Engineer: The target is an SRPBCC family protein, or possibly one domain of it, with this sequence: MPGRLRHFELRLETPLPAPIAWARILDLRAHDRLIPFTHIIEGLASADELRPGHRFVACTLLTRVGFRGRLLGFNDVMTFEEIEPPEEAHAGHARIVKSGKLVRGSIEVTVSPGRGDGAGRNENRPTPGSTVRWSQDFGLARFPGIVGLAAFAVAGPAYWVTLKRLLRG

The starting binder is a nanobody, numbered sequentially along its chain: QVQLVESGGGLVQPGRSLRLSCAASGYDRPFIVMAWYRQAPGKQRELVASITVYGDEAYADSVKGRFTISRDNGKNTVYLQMNSLKPEDTAVYYCNVKRGNYWGQGTQVTVSS

Co-folded model of the target and the binder:
């Protein structure tokens, strides 16, 4: 079976209010600027322009090794299947599905407003402005085994760094 | 097709508690966000609380400290524990997934002396 899907989940807390955090982490133009070796070659948009069916393509160049001007790299073809921005008492949610020939999987994003305690919760504990969760199934279809595992091991930390940078600035 | 069935409503005295349940079916994966709304007679439907599949809870200011939302991902079921009920909590309570796209039939909660 080519390319097993592997799962990682990132949880980030931010002092930003949920609508601001949402706008930053789903700003595809900021993703294009902040990710090394990866550019959004199709479907650039800010978060407020995103709708169900919005397609975007990220191209990652792995090396400068080329043959006749062709660099080693791959395309990650993605479509927003669901997108619902956050509100005061309702978490935002986006589902992105990957449909490229090489990169498979899906992404689930939630941005939850900072909560007040429900019954019985400690009111003295500081709450973050919002909680961002980035849950991803990831795999490479053509290169199972060692290559897929190596790509997975890099993907989680790369997304962590990118999301933290998006939320700071 | 998605189906939502609410239960647990009733008539109670102020200060008492009720627990609402909503069983969801007809979806090929857990709903990522499940929510409770309510609608009092003559008023617009308002958001009460939501919970993500990860357990992240959010509440409207009017119910904070009194209501607790929870879920059982294995049963695709969401609950609303309503403590210290007040007459202004009287409403039809609706379960929702996908914000406005799928609604249950609602369950009546009446808080009255």
């Amino acid at each position: 079976m080519p390319g097993r899907l592997r799962h990682f989940e990132l949880r980030l807390e931010t002092p930003l209010p949920a609508p601001i955090a949402w706008a930053r982490i789903l700003d595809l133009r900021a993703h294009d600027r902040l990710i090394p070796f990866t550019h959004i070659i199709e479907g650039l948009a800010s978060a407020d322009e995103l709708r169900p069916g919005h397609r975007f393509v990220a191209c990652t160049l792995l090396t400068r090794v080329g043959f006749r001007g062709r660099l080693l790299g791959f395309n990650d073809v993605m479509t927003f299947e669901e997108i619902e921005p956050p509100e005061e008492a309702h978490a935002g949610h986006a589902r992105i599905v990957k449909s490229g020939k090489l990169v498979r999987g899906s992404i689930e994003v939630t941005v939850s407003p900072g909560r007040g305690d429900g019954a019985g919760r400690n009111e003295n504990r500081p709450t973050p402005g919002s909680t961002v969760r980035w849950s991803q199934d990831f795999g490479l279809a053509r290169f199972p085994g060692i290559v897929g595992l190596a790509a997975f091991a890099v993907a989680g930390p790369a997304y962590w760094v990118t999301l933290k940078r998006l939320l700071r600035g | 097709q998605v189906q939502l069935v609410e239960s647990g409503g009733g008539l109670v005295q102020p200060g008492r508690s009720l627990r609402l349940s909503c069983a969801a079916s007809g979806y090929d994966r857990p709903f990522i966000v499940m929510a409770w709304y309510r609608q009092a007679p003559g008023k617009q439907r308002e958001l009460v609380a939501s919970i993500t599949v990860y357990g992240d809870e959010a509440y409207a200011d009017s119910v904070k400290g009194r209501f607790t939302i929870s879920r059982d991902n294995g049963k695709n079921t969401v609950y609303l524990q309503m403590n210290s009920l007040k007459p202004e909590d009287t409403a039809v309570y609706y379960c929702n997934v996908k914000r406005g796209n799928y609604w249950g039939q609602g369950t009546q909660v009446t808080v009255s002396s």

What is the site like?

Analyst: It spans several strands and their neighboring loops. An acidic stretch of the target, including Glu82, Glu84 and Glu87, leads into Ala89, His90 and Ala91, while Thr110 and Arg133 lie on nearby strands. All the structures and outcomes here are computed, and none has been tested experimentally.

Engineer: What does Lys98→Val do in the binder's CDR3?

Analyst: Predicted affinity falls sharply. Lys98 lies against the target's Glu82 and forms a salt bridge with it, whereas the mutant has no reliable pose. Valine is short and uncharged, so the lost charge pairing is a likely cause.

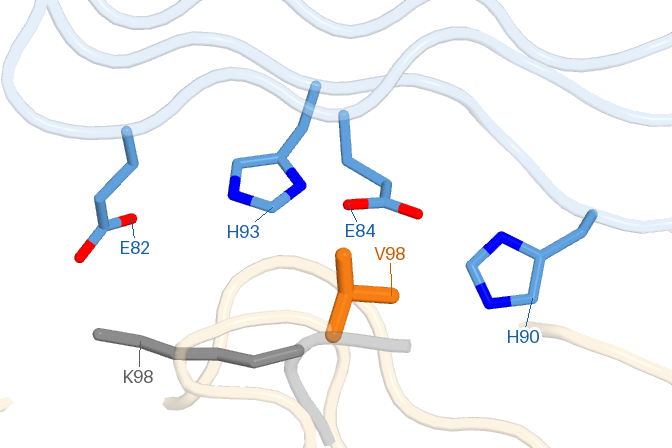
Lys98→Val near the target's Glu82, Glu84, His90 and His93, with the old side chain gray, the new one orange and target residues blue. These views use one predicted model apiece and draw its polar contacts as dashes; some don't hold up in repeat predictions, and the text doesn't count them.

Engineer: And next door, Arg99→Lys?

Analyst: Predicted binding is essentially unchanged. Lysine keeps arginine's salt bridge to the target's Glu87, its hydrogen bond to the Pro85 backbone and its packing against His90. It gives up contact with Glu84 and hydrogen bonds to His90 and Ala91, which suggests that positive charge matters more here than arginine's extra hydrogen bonds. The starting design stays.

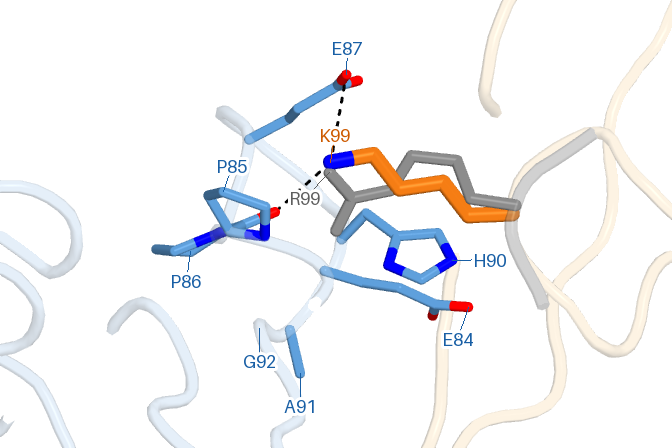
Arg99→Lys with target residues including Glu84, Pro85, Glu87 and His90.

Engineer: How about Glu57→Pro in CDR2?

Analyst: Computed binding goes up, making this the best design so far. Glu57 forms salt bridges with the target's Arg115 and Arg121, while proline only grazes Ser112, Pro113, Glu123 and Pro126. However, the binder's Tyr59 now rests against Glu123 and hydrogen-bonds to its backbone, and its Asp56 shifts from Ser112 to Thr131. Proline restricts the backbone and may favor this arrangement enough to outweigh the lost salt bridges.

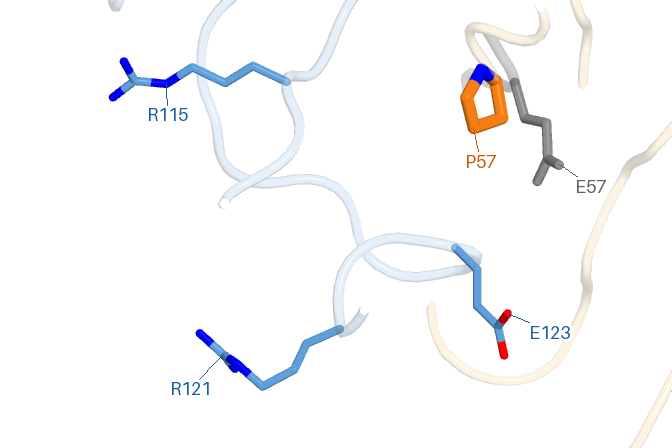
Glu57→Pro with the target's Arg115, Arg121 and Glu123.

Engineer: With Pro57 in place, what comes of Val33→Phe/Asp56→Asn?

Analyst: Predicted binding is much weaker. Val33 in CDR1 touches the target's His90, and Asp56 in CDR2 touches Thr131 and pairs with Arg133. The mutant finds no dependable pose. Phenylalanine may be too bulky, and neutral asparagine cannot form the salt bridge, but this mutant doesn't separate the two effects.

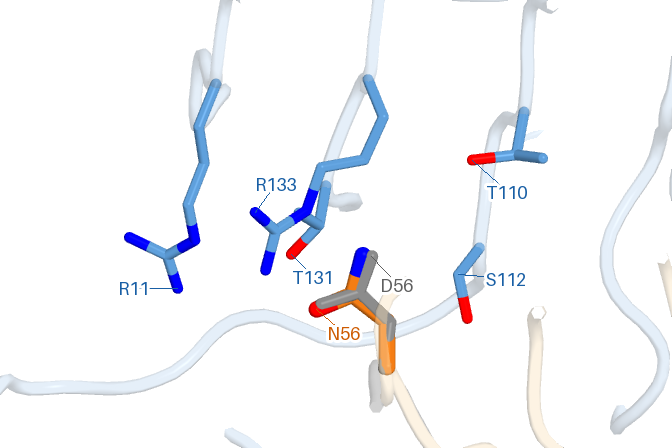
Asp56→Asn, laid onto the earlier design's pose, near the target's Thr110, Ser112, Thr131 and Arg133.

Engineer: What about Ser50→Asn in CDR2?

Analyst: It brings a large fall in predicted affinity. Ser50 hydrogen-bonds to the target backbone at Ala89 and Ala91 and sits against His90. Asparagine can also make hydrogen bonds, yet no trustworthy pose emerges. Its longer side chain may not fit among the current neighbors.

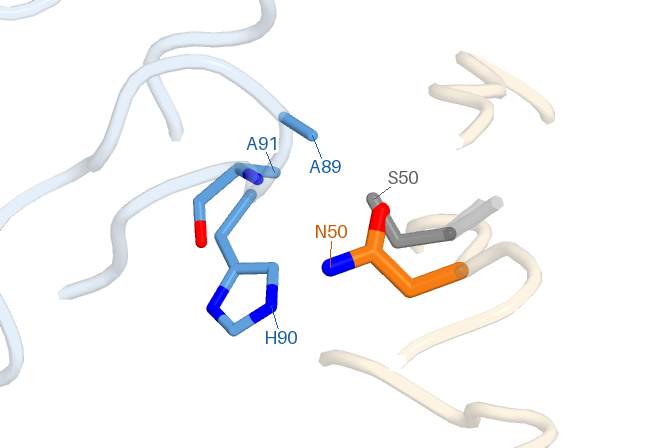
Ser50→Asn beside the target's Ala89, His90 and Ala91.

Engineer: And the combination Val33→Ile/Ser50→Asn?

Analyst: Predicted affinity rises greatly, and this becomes the best design so far. Where Val33 touches the target's His90, Ile33 lies against Ala91 and Gly92. Asn50 takes over serine's hydrogen bonds to the Ala89 and Ala91 backbone and its contact with His90.

Since Ser50→Asn alone lowers computed binding, isoleucine makes the difference when asparagine is present. Its extra carbon may seat the loop so that asparagine fits. No mutant shows what Val33→Ile does alone.

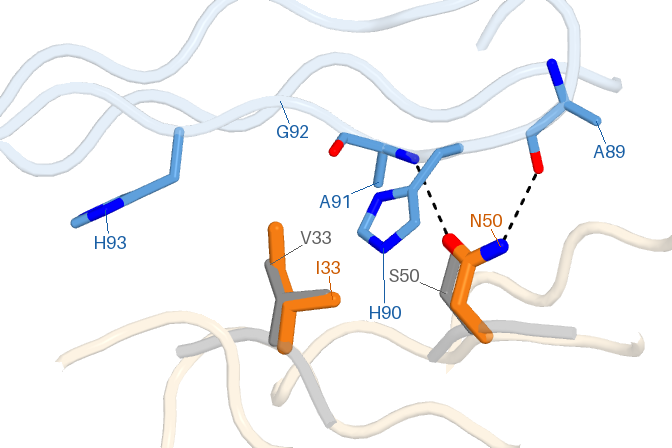
Val33→Ile/Ser50→Asn along the target's Ala89, His90, Ala91, Gly92 and His93.

Engineer: Keeping that pair, how does Ile32→Leu fare in CDR1?

Analyst: Computed binding drops steeply. Ile32 leans on the target's His93, and with leucine the complex can't be placed with confidence. The two side chains are equally large and similarly hydrophobic, so shape is the likely issue. Isoleucine branches closer to the backbone, which may suit both this contact and the loop's conformation.

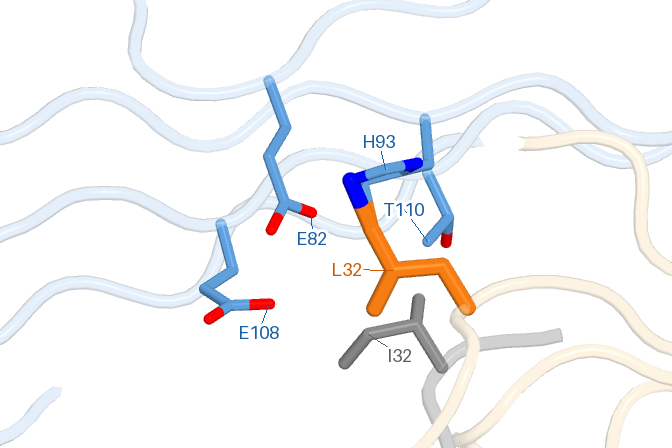
Ile32→Leu near the target's Glu82, His93, Glu108 and Thr110.

Engineer: In the same loop, what is the effect of Pro30→Leu?

Analyst: Predicted binding is weaker, so Pro30 stays. Neither residue touches the target consistently, so the contacts don't explain it. Proline may help hold CDR1 in shape.

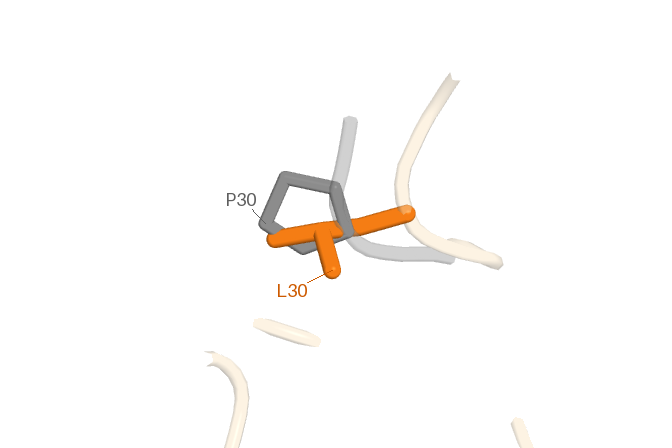
Pro30→Leu, with no target residue close enough to be drawn.

Engineer: What happens with Asn50→Ser/Ala58→Ser in CDR2?

Analyst: Computed binding goes down a long way. Ser50 keeps the hydrogen bond to the target's Ala89 backbone but loses the one to Ala91, and the binder's Ile33 slips from Gly92 toward His90. Ser58 retains alanine's contact with Pro113, adds a hydrogen bond to its backbone and touches Ala89. The shift fits the idea that Ile33 and Asn50 work together, although Ser58 could also contribute to the decline.

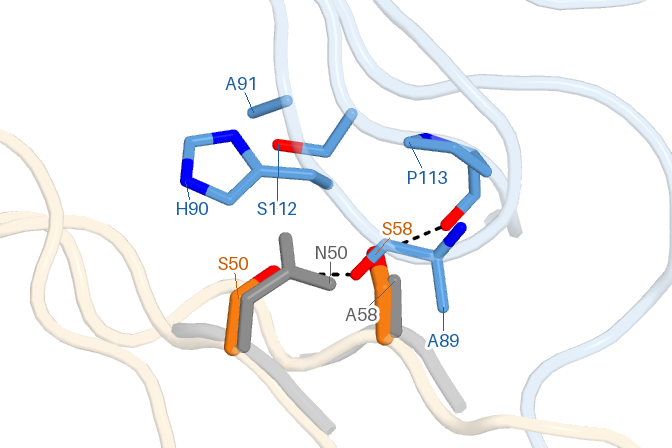
Asn50→Ser/Ala58→Ser with the target's Ala89, His90, Ala91, Ser112 and Pro113.

Engineer: And Tyr54→Ile/Lys98→Ala, across CDR2 and CDR3?

Analyst: The predicted loss of affinity is large, and no reliable pose remains. Tyr54 spreads over the target's Glu9, Thr110, Arg133 and Ser135, a surface isoleucine would struggle to cover without a flat ring. In the best design so far, Lys98 lies against Glu84 and His90, and alanine lacks its reach and charge. Either substitution could be responsible.

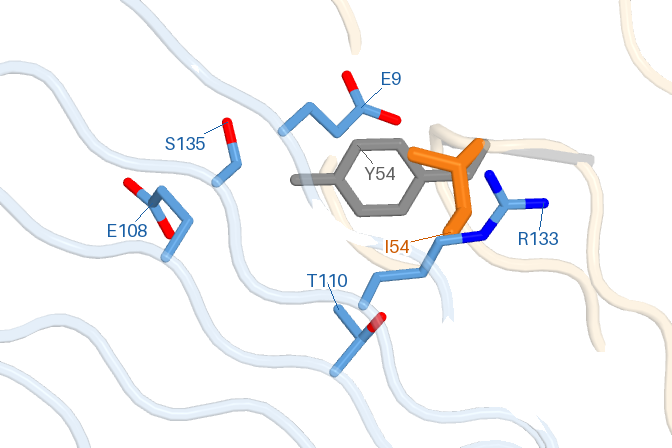
Tyr54→Ile, laid onto the earlier design's pose, among the target's Glu9, Thr110, Arg133 and Ser135.

Engineer: What does Tyr54→Ser/Pro57→Arg give?

Analyst: Much weaker predicted binding, with the pose left uncertain. Serine keeps a hydroxyl but lacks the ring that covers the target's strands. Pro57 only brushes the target, but arginine would loosen the backbone and add positive charge near the target's Arg115 and Arg121. Both mutants lacking Tyr54 carry a second substitution, so its importance remains an inference.

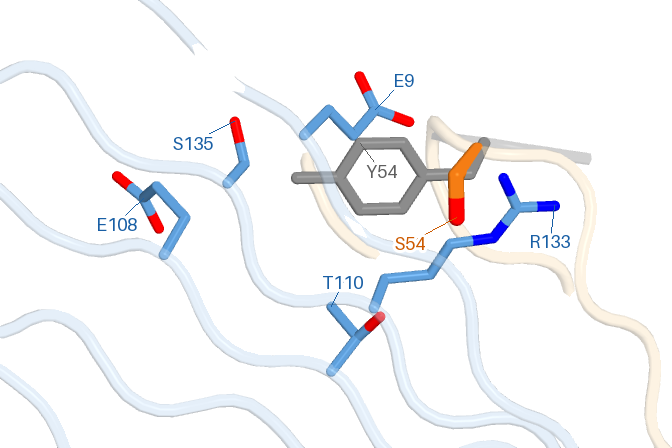
Tyr54→Ser, laid onto the earlier design's pose, near the target's Glu9, Thr110, Arg133 and Ser135.

Engineer: How does Tyr59→Trp/Arg99→Glu turn out?

Analyst: Predicted affinity falls heavily. Tyr59 in CDR2 lies along the target's Glu123, Asn124 and Pro126 and hydrogen-bonds to the Glu123 backbone, while Arg99 in this design pairs with Glu82. The mutant yields no convincing pose. Glutamate would probably be repelled by the acidic stretch, and tryptophan may crowd the loop, but their shares are unknown.

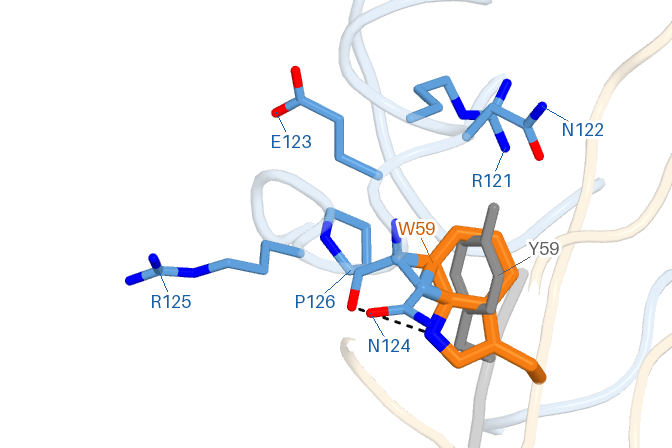
Tyr59→Trp beside the target loop from Arg121 to Pro126.

Engineer: What about Asn50→Leu/Ala58→Ile?

Analyst: Computed binding is far lower, and the pose is unresolved. Leucine is close to asparagine in size, but its side chain cannot hydrogen-bond to the target's Ala89 and Ala91 backbone. Isoleucine adds bulk where the small Ala58 meets Pro113. Lost hydrogen bonds, crowding or both could account for it.

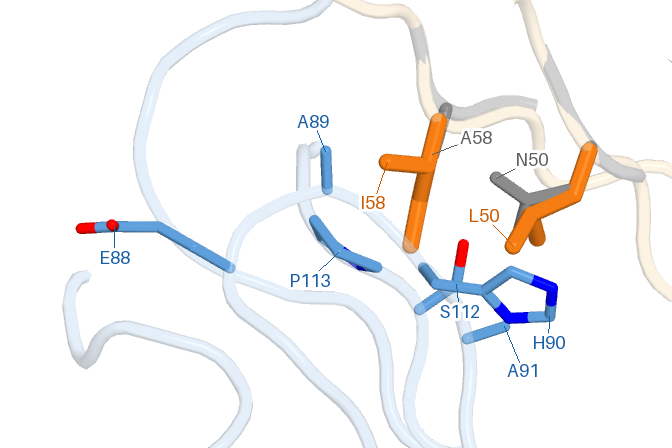
Asn50→Leu/Ala58→Ile, laid onto the earlier design's pose, near the target's Ala89, His90, Ala91 and Pro113.

Engineer: And Asp28→Ser/Asn101→Lys, in CDR1 and CDR3?

Analyst: Predicted binding is stronger, so this is now the best design so far. Neither position makes steady contact with the target, before or after. Elsewhere, the binder's Lys98 regains its salt bridge with Glu82, while Arg99 leaves Glu82 to lie against Glu84 and hydrogen-bond to the Pro85 backbone. Both substitutions make the binder more positive, which may suit the acidic stretch, though neither can be credited individually.

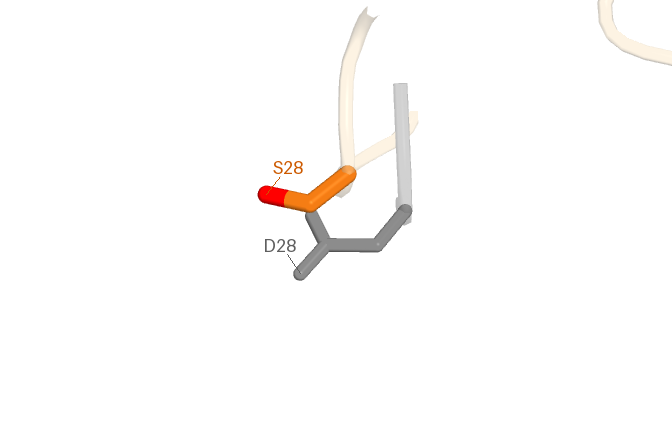
Asp28→Ser, with no target residue close enough to be drawn.

Engineer: Carrying those forward, what does Asn50→His/Gly55→Leu do in CDR2?

Analyst: Predicted affinity drops sharply, leaving no credible pose. Histidine's rigid ring may be unable to reproduce asparagine's hydrogen bonds to the target's Ala89 and Ala91. Gly55 has no lasting target contact, but glycine allows backbone turns that leucine disfavors, so either substitution could be the cause.

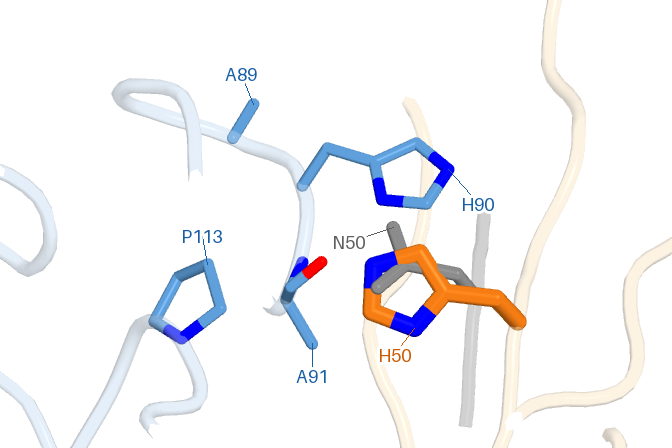
Asn50→His near the target's Ala89, His90, Ala91 and Pro113.

Engineer: What about Asp56→Ser?

Analyst: Computed binding goes down markedly. Asp56 touches the target's Thr131 and forms a salt bridge with Arg133, and the serine mutant has no dependable pose. This substitution comes alone, so it shows that the position matters. The negative charge is probably what counts, which also fits the earlier mutant containing Asn56.

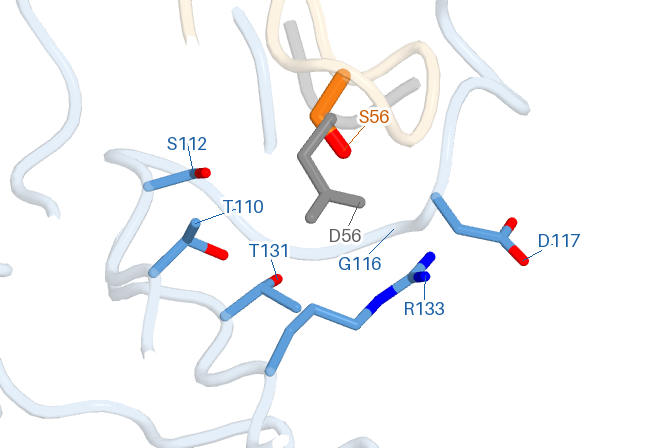
Asp56→Ser with target residues including Thr110, Ser112, Thr131 and Arg133.

Engineer: Which design is best overall?

Analyst: The one carrying Asp28→Ser/Val33→Ile/Ser50→Asn/Glu57→Pro/Asn101→Lys. Its predicted binding is far stronger than the starting design's, and its interface is modelled with confidence.

Its sequence is: QVQLVESGGGLVQPGRSLRLSCAASGYSRPFIIMAWYRQAPGKQRELVANITVYGDPAYADSVKGRFTISRDNGKNTVYLQMNSLKPEDTAVYYCNVKRGKYWGQGTQVTVSS

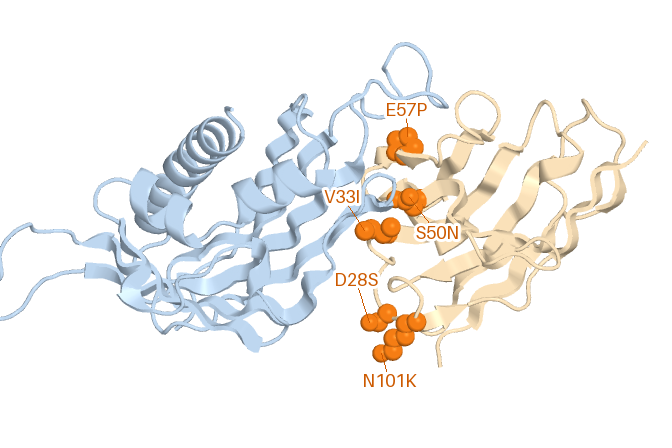
The whole final complex, with the target pale blue, the binder pale orange and the side chains that differ from the start as orange spheres.

Engineer: So what does this target want from a binder?

Analyst: The predictions favor positive side chains at binder positions 98 and 99, facing the target's Glu82, Glu84 and Glu87, with arginine and lysine about equal at 99. They also favor a negative one, Asp56, opposite the target's Arg133. At the target loop from Ala89 to Gly92, they prefer Ile33 for packing together with Asn50 for backbone hydrogen bonds, and Ile32 fits against His93.

Prolines at binder positions 30 and 57 are favored despite little direct contact. With less certainty, the predictions support keeping Tyr54 over the strands, Tyr59 against the Glu123 loop and a small Ala58 beside Pro113.

They argue against removing the charge at 56 or 98, swapping Ile32 for leucine, or placing Asn50 beside Val33. Negative charge at 99 and extra bulk at 33, 50 or 58 also look unfavorable, although that evidence comes only from paired substitutions.